Biochemist: The target is an acyl carrier protein from Nocardiopsaceae: MLIDSVARRTGTDPADVDPRLPFLSLGLSSRDAVSLCGELESRLGRPVPVLLPWRYPSIDSLAAHLTGAAGPVGGPGRTGTPERAGTPDDDPVG

The starting antibody Fv is: VH: QVQLKESGPGLVAPSQSLSITCTVSGFSHTDYTDHWVRQPPGKGLEWLGVIFADGIAVYNSALMSRVSISKDNSKSQVFLKMKSLQTDDTAMYYCARVVFPDLEKRKIELYWGQGTSVTVSS VL: QAVVTQESALTTSPGETVTLTCRSSTGAITTSNLANWVQEKPDHLFTGLIGGTSYRIPGVPARFSGSLIGDKAALTITGAQTEDEAIYFCALLDYPQLVFGGGTKLTVL

Here is the predicted structure of the unmutated complex.
Amino acid sequence: MLIDSVARRTGTDPADVDPRLPFLSLGLSSRDAVSLCGELESRLGRPVPVLLPWRYPSIDSLAAHLTGAAGPVGGPGRTGTPERAGTPDDDPVG
Amino acid sequence: QVQLKESGPGLVAPSQSLSITCTVSGFSHTDYTDHWVRQPPGKGLEWLGVIFADGIAVYNSALMSRVSISKDNSKSQVFLKMKSLQTDDTAMYYCARVVFPDLEKRKIELYWGQGTSVTVSS
Amino acid sequence: QAVVTQESALTTSPGETVTLTCRSSTGAITTSNLANWVQEKPDHLFTGLIGGTSYRIPGVPARFSGSLIGDKAALTITGAQTEDEAIYFCALLDYPQLVFGGGTKLTVL
Repeated sequence: MLIDSVARRTGTDPADVDPRLPFLSLGLSSRDAVSLCGELESRLGRPVPVLLPWRYPSIDSLAAHLTGAAGPVGGPGRTGTPERAGTPDDDPVG
Repeated sequence: QVQLKESGPGLVAPSQSLSITCTVSGFSHTDYTDHWVRQPPGKGLEWLGVIFADGIAVYNSALMSRVSISKDNSKSQVFLKMKSLQTDDTAMYYCARVVFPDLEKRKIELYWGQGTSVTVSS
Repeated sequence: QAVVTQESALTTSPGETVTLTCRSSTGAITTSNLANWVQEKPDHLFTGLIGGTSYRIPGVPARFSGSLIGDKAALTITGAQTEDEAIYFCALLDYPQLVFGGGTKLTVL
């Protein structure tokens, strides 16, 4: 669900979407992030606040949160672990 | 109340690296982001980057080759590292915490550190 | 990337109501832009005032209020005081960053 929604909004192949990267690194604008929350709210039948990407900045982290917040539609099958968001990005330029 | 305090080197020679530590106290919330911002003399504020609560960092694209942000949650510290400093990197450097008291509401609390002055000069 | 524009300077008098505005180059500011207002006083003292358009941060005097006016975010000081002389920055939360305006210097005479 999230991977397909992100791929559609960025015009990319779902297979090329890395679910560990922050949404901005995937090419999502701020408007896209708001619109994504609205789409998820409609599909899940419950509120999806626009602030969630500020707390859960990747597909993996957001999906894990949404599957923990039960609703009429079960979460996506990709409830990846939040630790796959990777190590802090403190020295990649070395 | 959330308090932030920056600690940095003050004076740095050109081409050297900068390390600044932000120590955060008075905070128990899990829903926040930490930002680094600088203000050159007589100029406006420039956003340097953000580190999310889970440790993902995103940087100002104009500076991303030189900037690194990390944190140590066990010490309540956020770190800014910046390499290849030049005189136009002279600025006040701030850490700021954006707190979301309720993710379901559009309420933001923005807390600033006192800033630390960095002068790049020979 | 959005360019955030503010008045460069405004002058008011004690007891007057003054409104500072903030405009985005990318379009109308809505509640989704999560506009924030920050006060800078002498010796680089920054204090958050308003977060998320209209939410007054705990401890901020009630004379400060935030709103949307047309396409702009606005900070209103109702009954300005001499200690309100400061530089006021608008900051939009433009995921994942803060985008700052150039600041408005408010003089209270």

Structural biologist: Every structure and change in binding here is a prediction, not a measurement.

Biochemist: Numbering sequentially along each chain, the first step makes HC I56L and LC Y95H. HC I56 touches target P22 and P57, while LC Y95 lies against target S30, P53 and W54. What happens?

Structural biologist: Predicted affinity rises, and this becomes the template for further replacements. Both positions keep their partners, including hydrogen bonds from LC H95 to target S30 and the P53 backbone. The pose shifts and HC T33 loosens from target W54, so the contacts don't explain the gain.

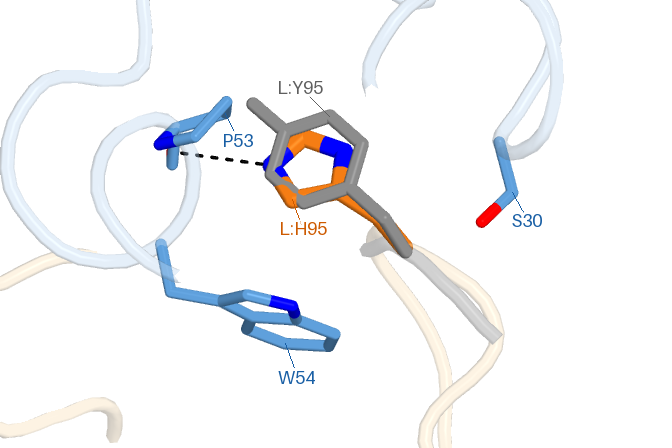
LC Y95H beside target S30, P53 and W54, with the old side chain overlaid in gray, the new one orange and the target blue. The close-ups each come from a single predicted structure, whose polar contacts are dashed; the description keeps to bonds found in a majority of the models.

Biochemist: Next come HC L56Y, by target P22 and P57; HC F100V, on target L51 and W54; and LC L93W, also on W54.

Structural biologist: The calculation strongly disfavors them, and no reliable pose emerges. Removing one ring and adding another around target W54 may spoil the fit, though no replacement is isolated.

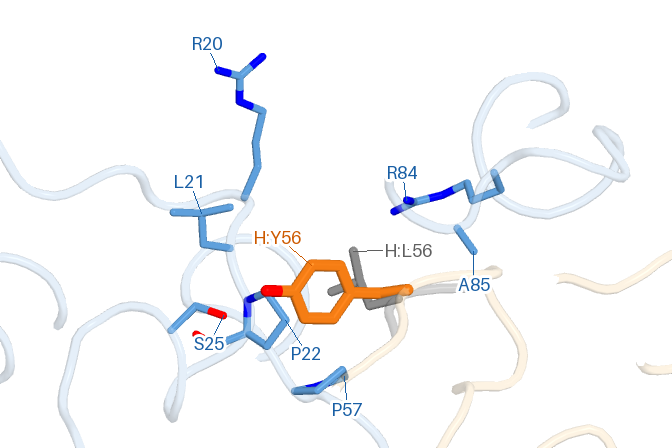
HC L56Y laid onto the earlier pose, near target R20, P22 and P57.

Biochemist: What about HC F52Y with HC Y59H? The phenylalanine meets target W54 and P57; HC Y59 has no steady partner.

Structural biologist: Predicted affinity is essentially unchanged, and the template stays. HC Y52 touches the same residues, suggesting that either ring serves.

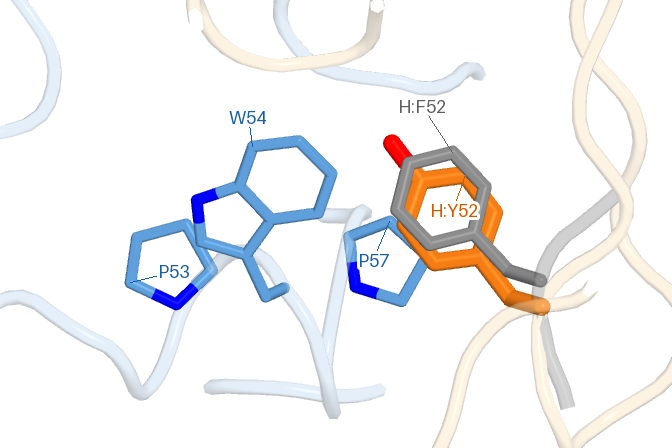
HC F52Y with target P53, W54 and P57.

Biochemist: HC T33 grazes target W54, and LC H95 engages target S30, P53 and W54. How do HC T33D and LC H95M fare?

Structural biologist: The pair is predicted to be very damaging and yields no dependable pose. A charge beside the target's indole could be costly, as could losing the histidine ring.

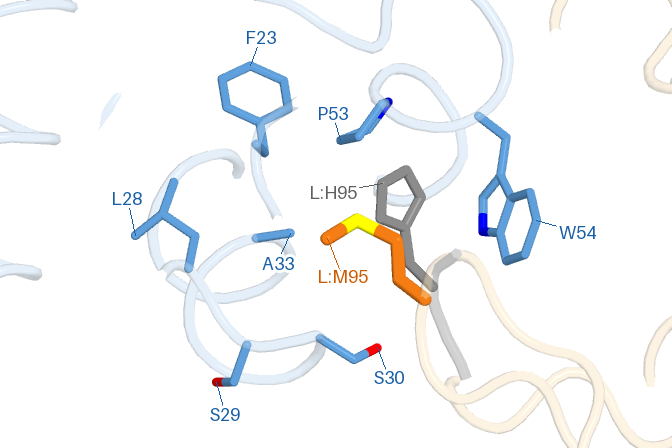
LC H95M laid onto the earlier pose, near target S30, P53 and W54.

Biochemist: And HC F52I with LC D94Q? The ring rests on target W54 and P57, and the aspartate starts out hydrogen-bonded to target S30.

Structural biologist: Predicted affinity falls steeply, and the antibody cannot be placed with confidence. Branched isoleucine may be a poor substitute for a flat ring, but the glutamine could contribute too.

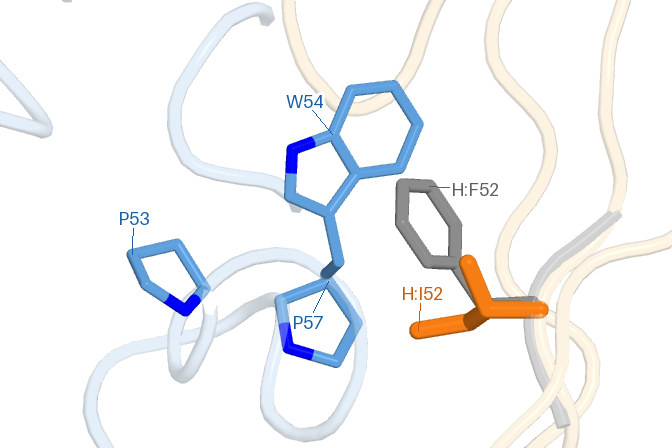
HC F52I laid onto the earlier pose, near target P53, W54 and P57.

Biochemist: HC A53, in CDR-H2, only just reaches target R55. What does HC A53V do?

Structural biologist: The modelled interface improves, giving a new template. Valine rests against target R55, and HC T33 returns to target W54. The added methyl groups probably fill space along the arginine side chain.

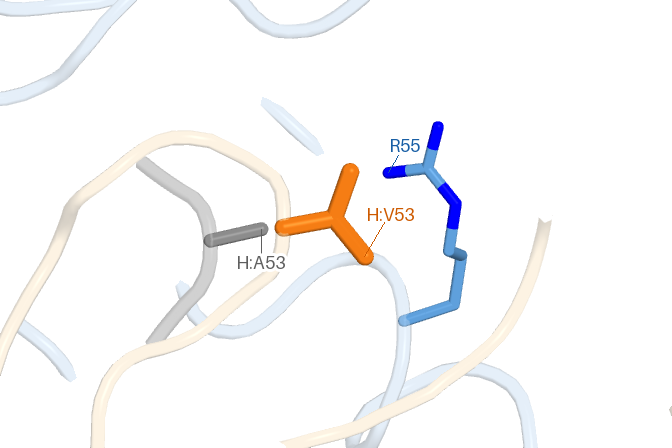
HC A53V with target R55.

Biochemist: Now take HC T30Q, HC V53I and LC L34D. The threonine's backbone hydrogen-bonds to target R55, the valine leans on that arginine, and the leucine covers target L51.

Structural biologist: This variant is predicted to bind far more weakly. HC I53 still meets target R55, but the hydrogen bond disappears, LC D34 hardly reaches target L51, and some packing on target V50 and W54 goes. A carboxylate facing leucine is one plausible cause.

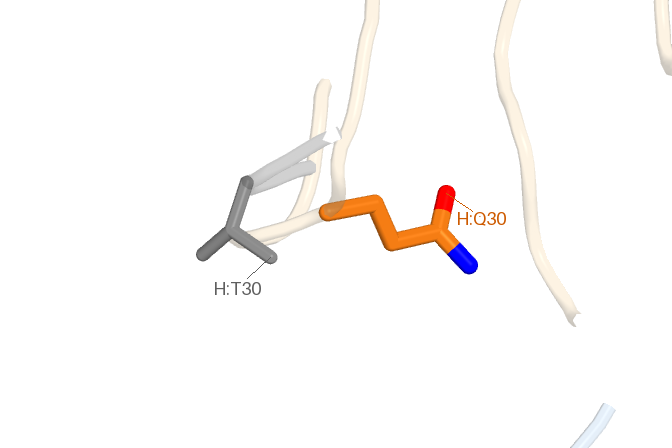
HC T30Q, overlaid on the new pose, with no target residue close enough to draw.

Biochemist: In CDR-H3, HC L103 contacts target L51, L52 and R55. What follows from HC L103M?

Structural biologist: It is favored by the calculation and joins the template. Methionine keeps target L51 and L52 and trades R55 for P49, while HC I108 settles onto target L51. A longer, flexible chain seems to follow this nonpolar stretch better.

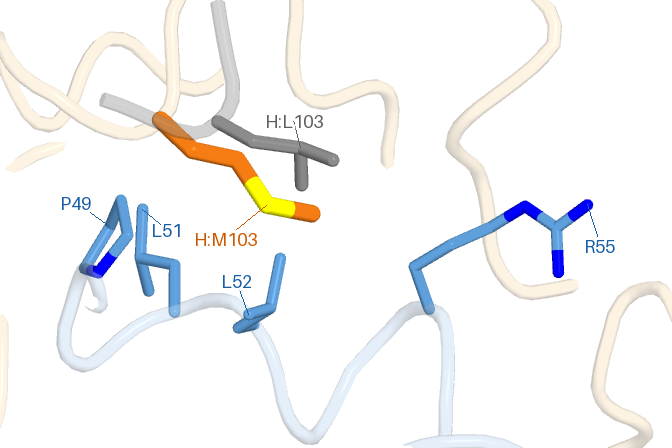
HC L103M with target P49, L51, L52 and R55.

Biochemist: Suppose HC I108F accompanies LC H95N, changing that contact with target L51 and the ring against target S30, P53 and W54.

Structural biologist: The modelled interface deteriorates. HC F108 moves to target W54, which loses HC T33 and HC F52. LC N95 keeps the hydrogen bonds but not the packing on target P53. Either crowding around the tryptophan or the missing histidine ring could be responsible.

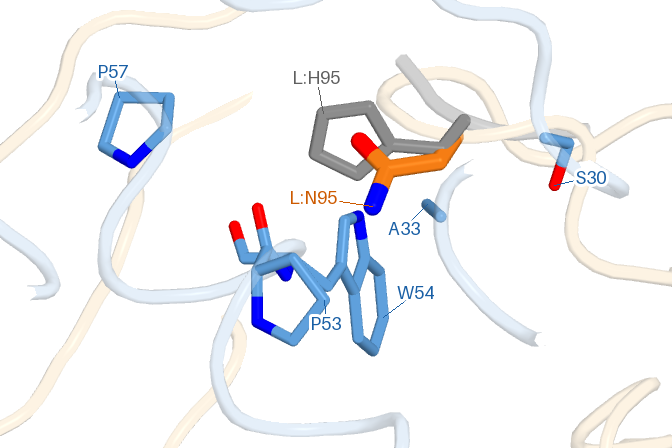
LC H95N with target S30, P53 and W54.

Biochemist: HC R106 lies on target V50, and LC D94 now only brushes target S30 and W54. What of HC R106H with LC D94L?

Structural biologist: They are predicted to be tolerated, without benefit, so neither is kept. HC H106 skims target V50 and L51, while LC L94 sits against target S30. The aspartate therefore looks dispensable.

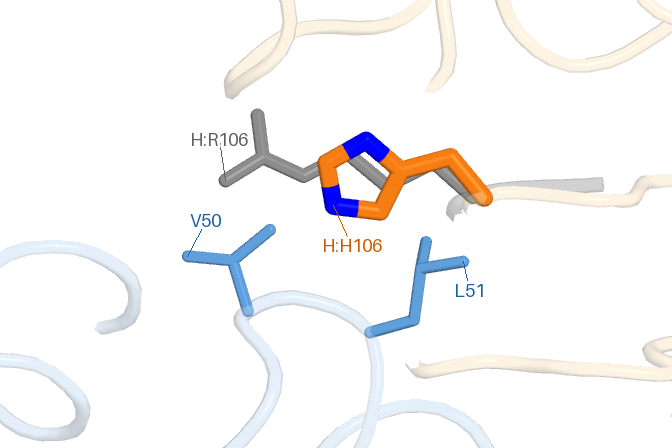
HC R106H with target V50 and L51.

Biochemist: Another step combines HC T30P, HC A57T and LC S32D. HC T30 has its backbone bond to target R55, HC A57 has no stable contact, and LC S32 grazes target V34.

Structural biologist: Together they are predicted to be advantageous, and all enter the template. The hydrogen bond goes, and the new residues touch only lightly: proline at target R55, threonine at target P22, aspartate at target V34 and V50. HC M103 gains target R55 as the pose shifts, which may help, but no single replacement can take the credit.

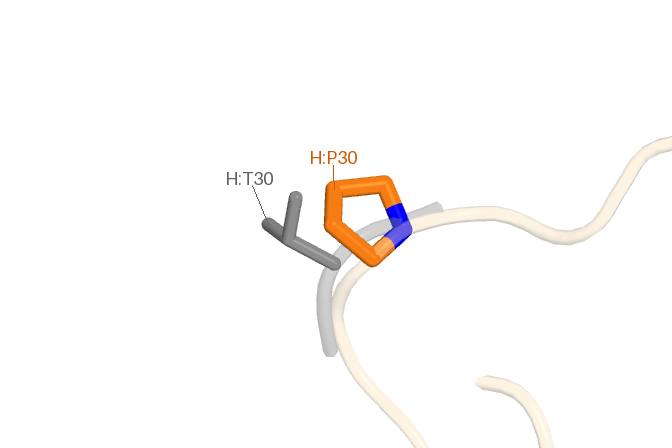
HC T30P, with no target residue near enough to show.

Biochemist: What if HC R106H comes alone, replacing the arginine on target V50?

Structural biologist: Predicted affinity holds level, and the template keeps arginine. Histidine again skims target V50 and L51, and HC M103 leaves target R55. Close packing on target V50 appears to matter little.

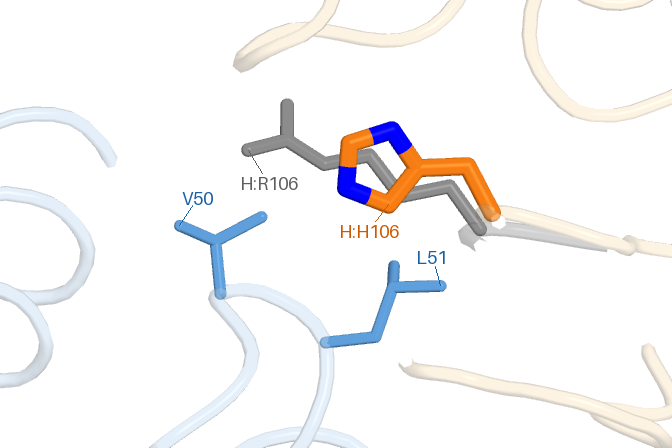
HC R106H, overlaid on the new pose, with target V50 and L51.

Biochemist: LC L93, in CDR-L3, presses on target W54. How does LC L93V compare?

Structural biologist: It is disfavored by the calculation. Valine still contacts target W54, and HC H35 and HC V98 join it as the pose moves, so lost contacts are no explanation. Perhaps the shorter chain forces a less comfortable fit.

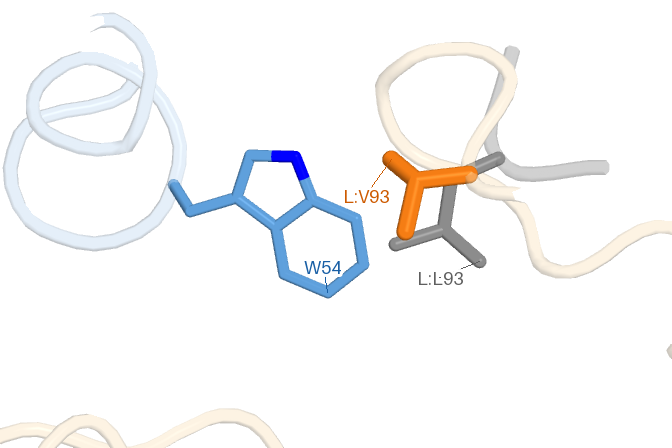
LC L93V with target W54.

Biochemist: Consider HC D102G, LC L34E and LC D94Q. Target L51 is grazed by HC D102 and covered by LC L34, while LC D94 brushes target S30 and W54.

Structural biologist: Predicted affinity falls sharply, leaving no trustworthy pose. As with LC L34D, an acid replaces a nonpolar partner of target L51, and glycine may also loosen CDR-H3. Neither acid appears alone, so the cause remains uncertain.

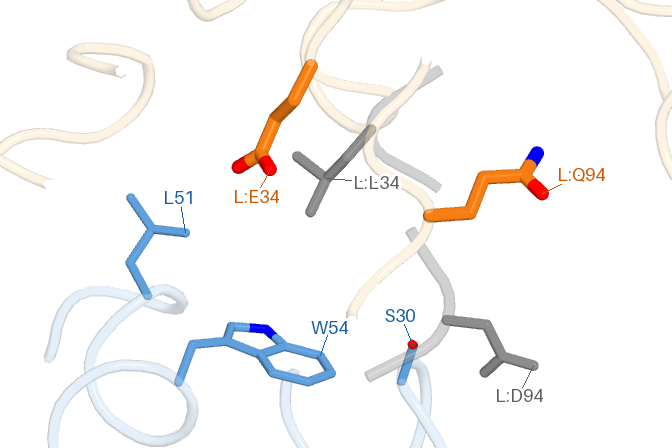
LC L34E and LC D94Q with target S30, L51 and W54.

Biochemist: How about HC V53A, HC M103L and LC Q97R? The valine meets target R55, the methionine spans target P49, L51, L52 and R55, and the glutamine skims target L24 and W54.

Structural biologist: That design is predicted to bind more weakly. HC A53 and LC R97 keep the same partners, but HC L103 misses target P49, and HC I108 leaves target L51. This fits the idea that methionine's reach matters, although the other replacements may share the cost.

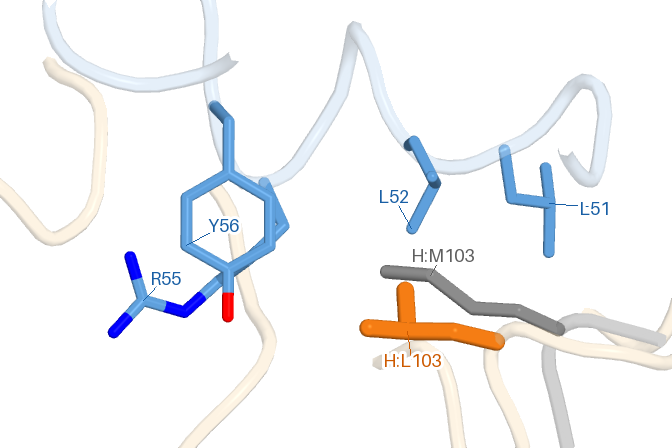
HC M103L, overlaid on the new pose, with target L51, L52, R55 and Y56.

Biochemist: HC D31, in CDR-H1, lies against target R55 and forms a salt bridge with it. What does HC D31I bring?

Structural biologist: The modelled interface deteriorates. Isoleucine still touches the arginine but cannot pair with its charge, which is the likely penalty. HC M103 also slips from target P49 and R55.

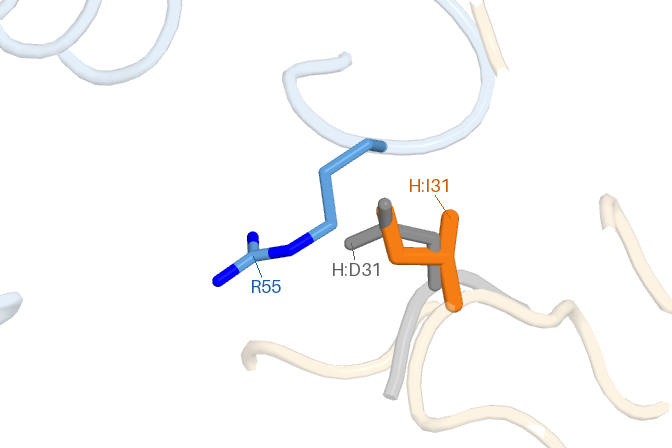
HC D31I with target R55.

Biochemist: And HC D31Y, at the same salt bridge to target R55?

Structural biologist: Predicted affinity falls here too. Tyrosine rests on the arginine without a salt bridge, HC M103 loses the same contacts, and HC R106 leaves target V50. With both an aliphatic and an aromatic replacement disfavored, the negative charge probably matters.

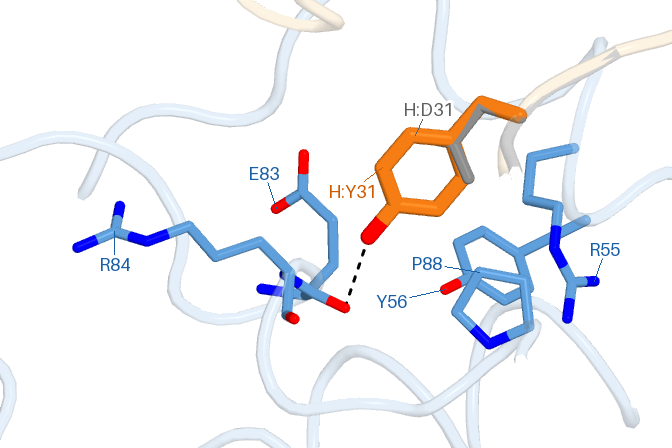
HC D31Y, overlaid on the new pose, with target residues including R55 and Y56.

Biochemist: Which design comes out best overall?

Structural biologist: The template carrying HC T30P, A53V, I56L, A57T and L103M, with LC S32D and Y95H. It is predicted to bind far more tightly than the start, with a confidently modelled interface.

Its sequence is: VH: QVQLKESGPGLVAPSQSLSITCTVSGFSHPDYTDHWVRQPPGKGLEWLGVIFVDGLTVYNSALMSRVSISKDNSKSQVFLKMKSLQTDDTAMYYCARVVFPDMEKRKIELYWGQGTSVTVSS VL: QAVVTQESALTTSPGETVTLTCRSSTGAITTDNLANWVQEKPDHLFTGLIGGTSYRIPGVPARFSGSLIGDKAALTITGAQTEDEAIYFCALLDHPQLVFGGGTKLTVL

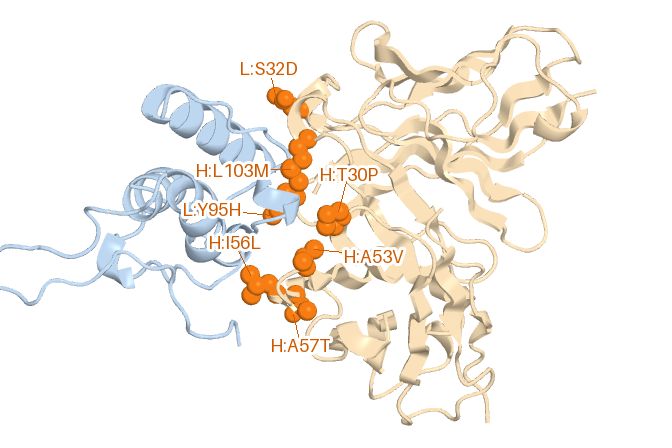
The final complex, with the target pale blue, the binder pale orange and the changed side chains as orange spheres.

Biochemist: So what does this target want from a binder?

Structural biologist: The predictions favor a largely nonpolar surface with a well-placed acid. Target W54 is surrounded by the rings of HC F52, HC F100 and LC H95, along with HC T33 and LC L93. Tyrosine also serves at HC 52, and leucine is preferred to valine at LC 93. At LC 95, histidine or tyrosine combines packing on target P53 with hydrogen bonds to its backbone and to target S30.

Target R55 is best matched by aspartate at HC 31 and valine at HC 53. The target's P49 to L52 stretch suits methionine at HC 103, with HC I108 and LC L34 on target L51. HC L56, HC V58 and LC P96 cover the patch formed by target P22, L24 and P57, while HC 106 and LC 94 appear more forgiving.

The calculations argue against removing the salt bridge or shortening LC L93. Less certainly, because those replacements come in combinations, they also discourage putting acids at LC 34 or HC 33 and stripping rings from around target W54.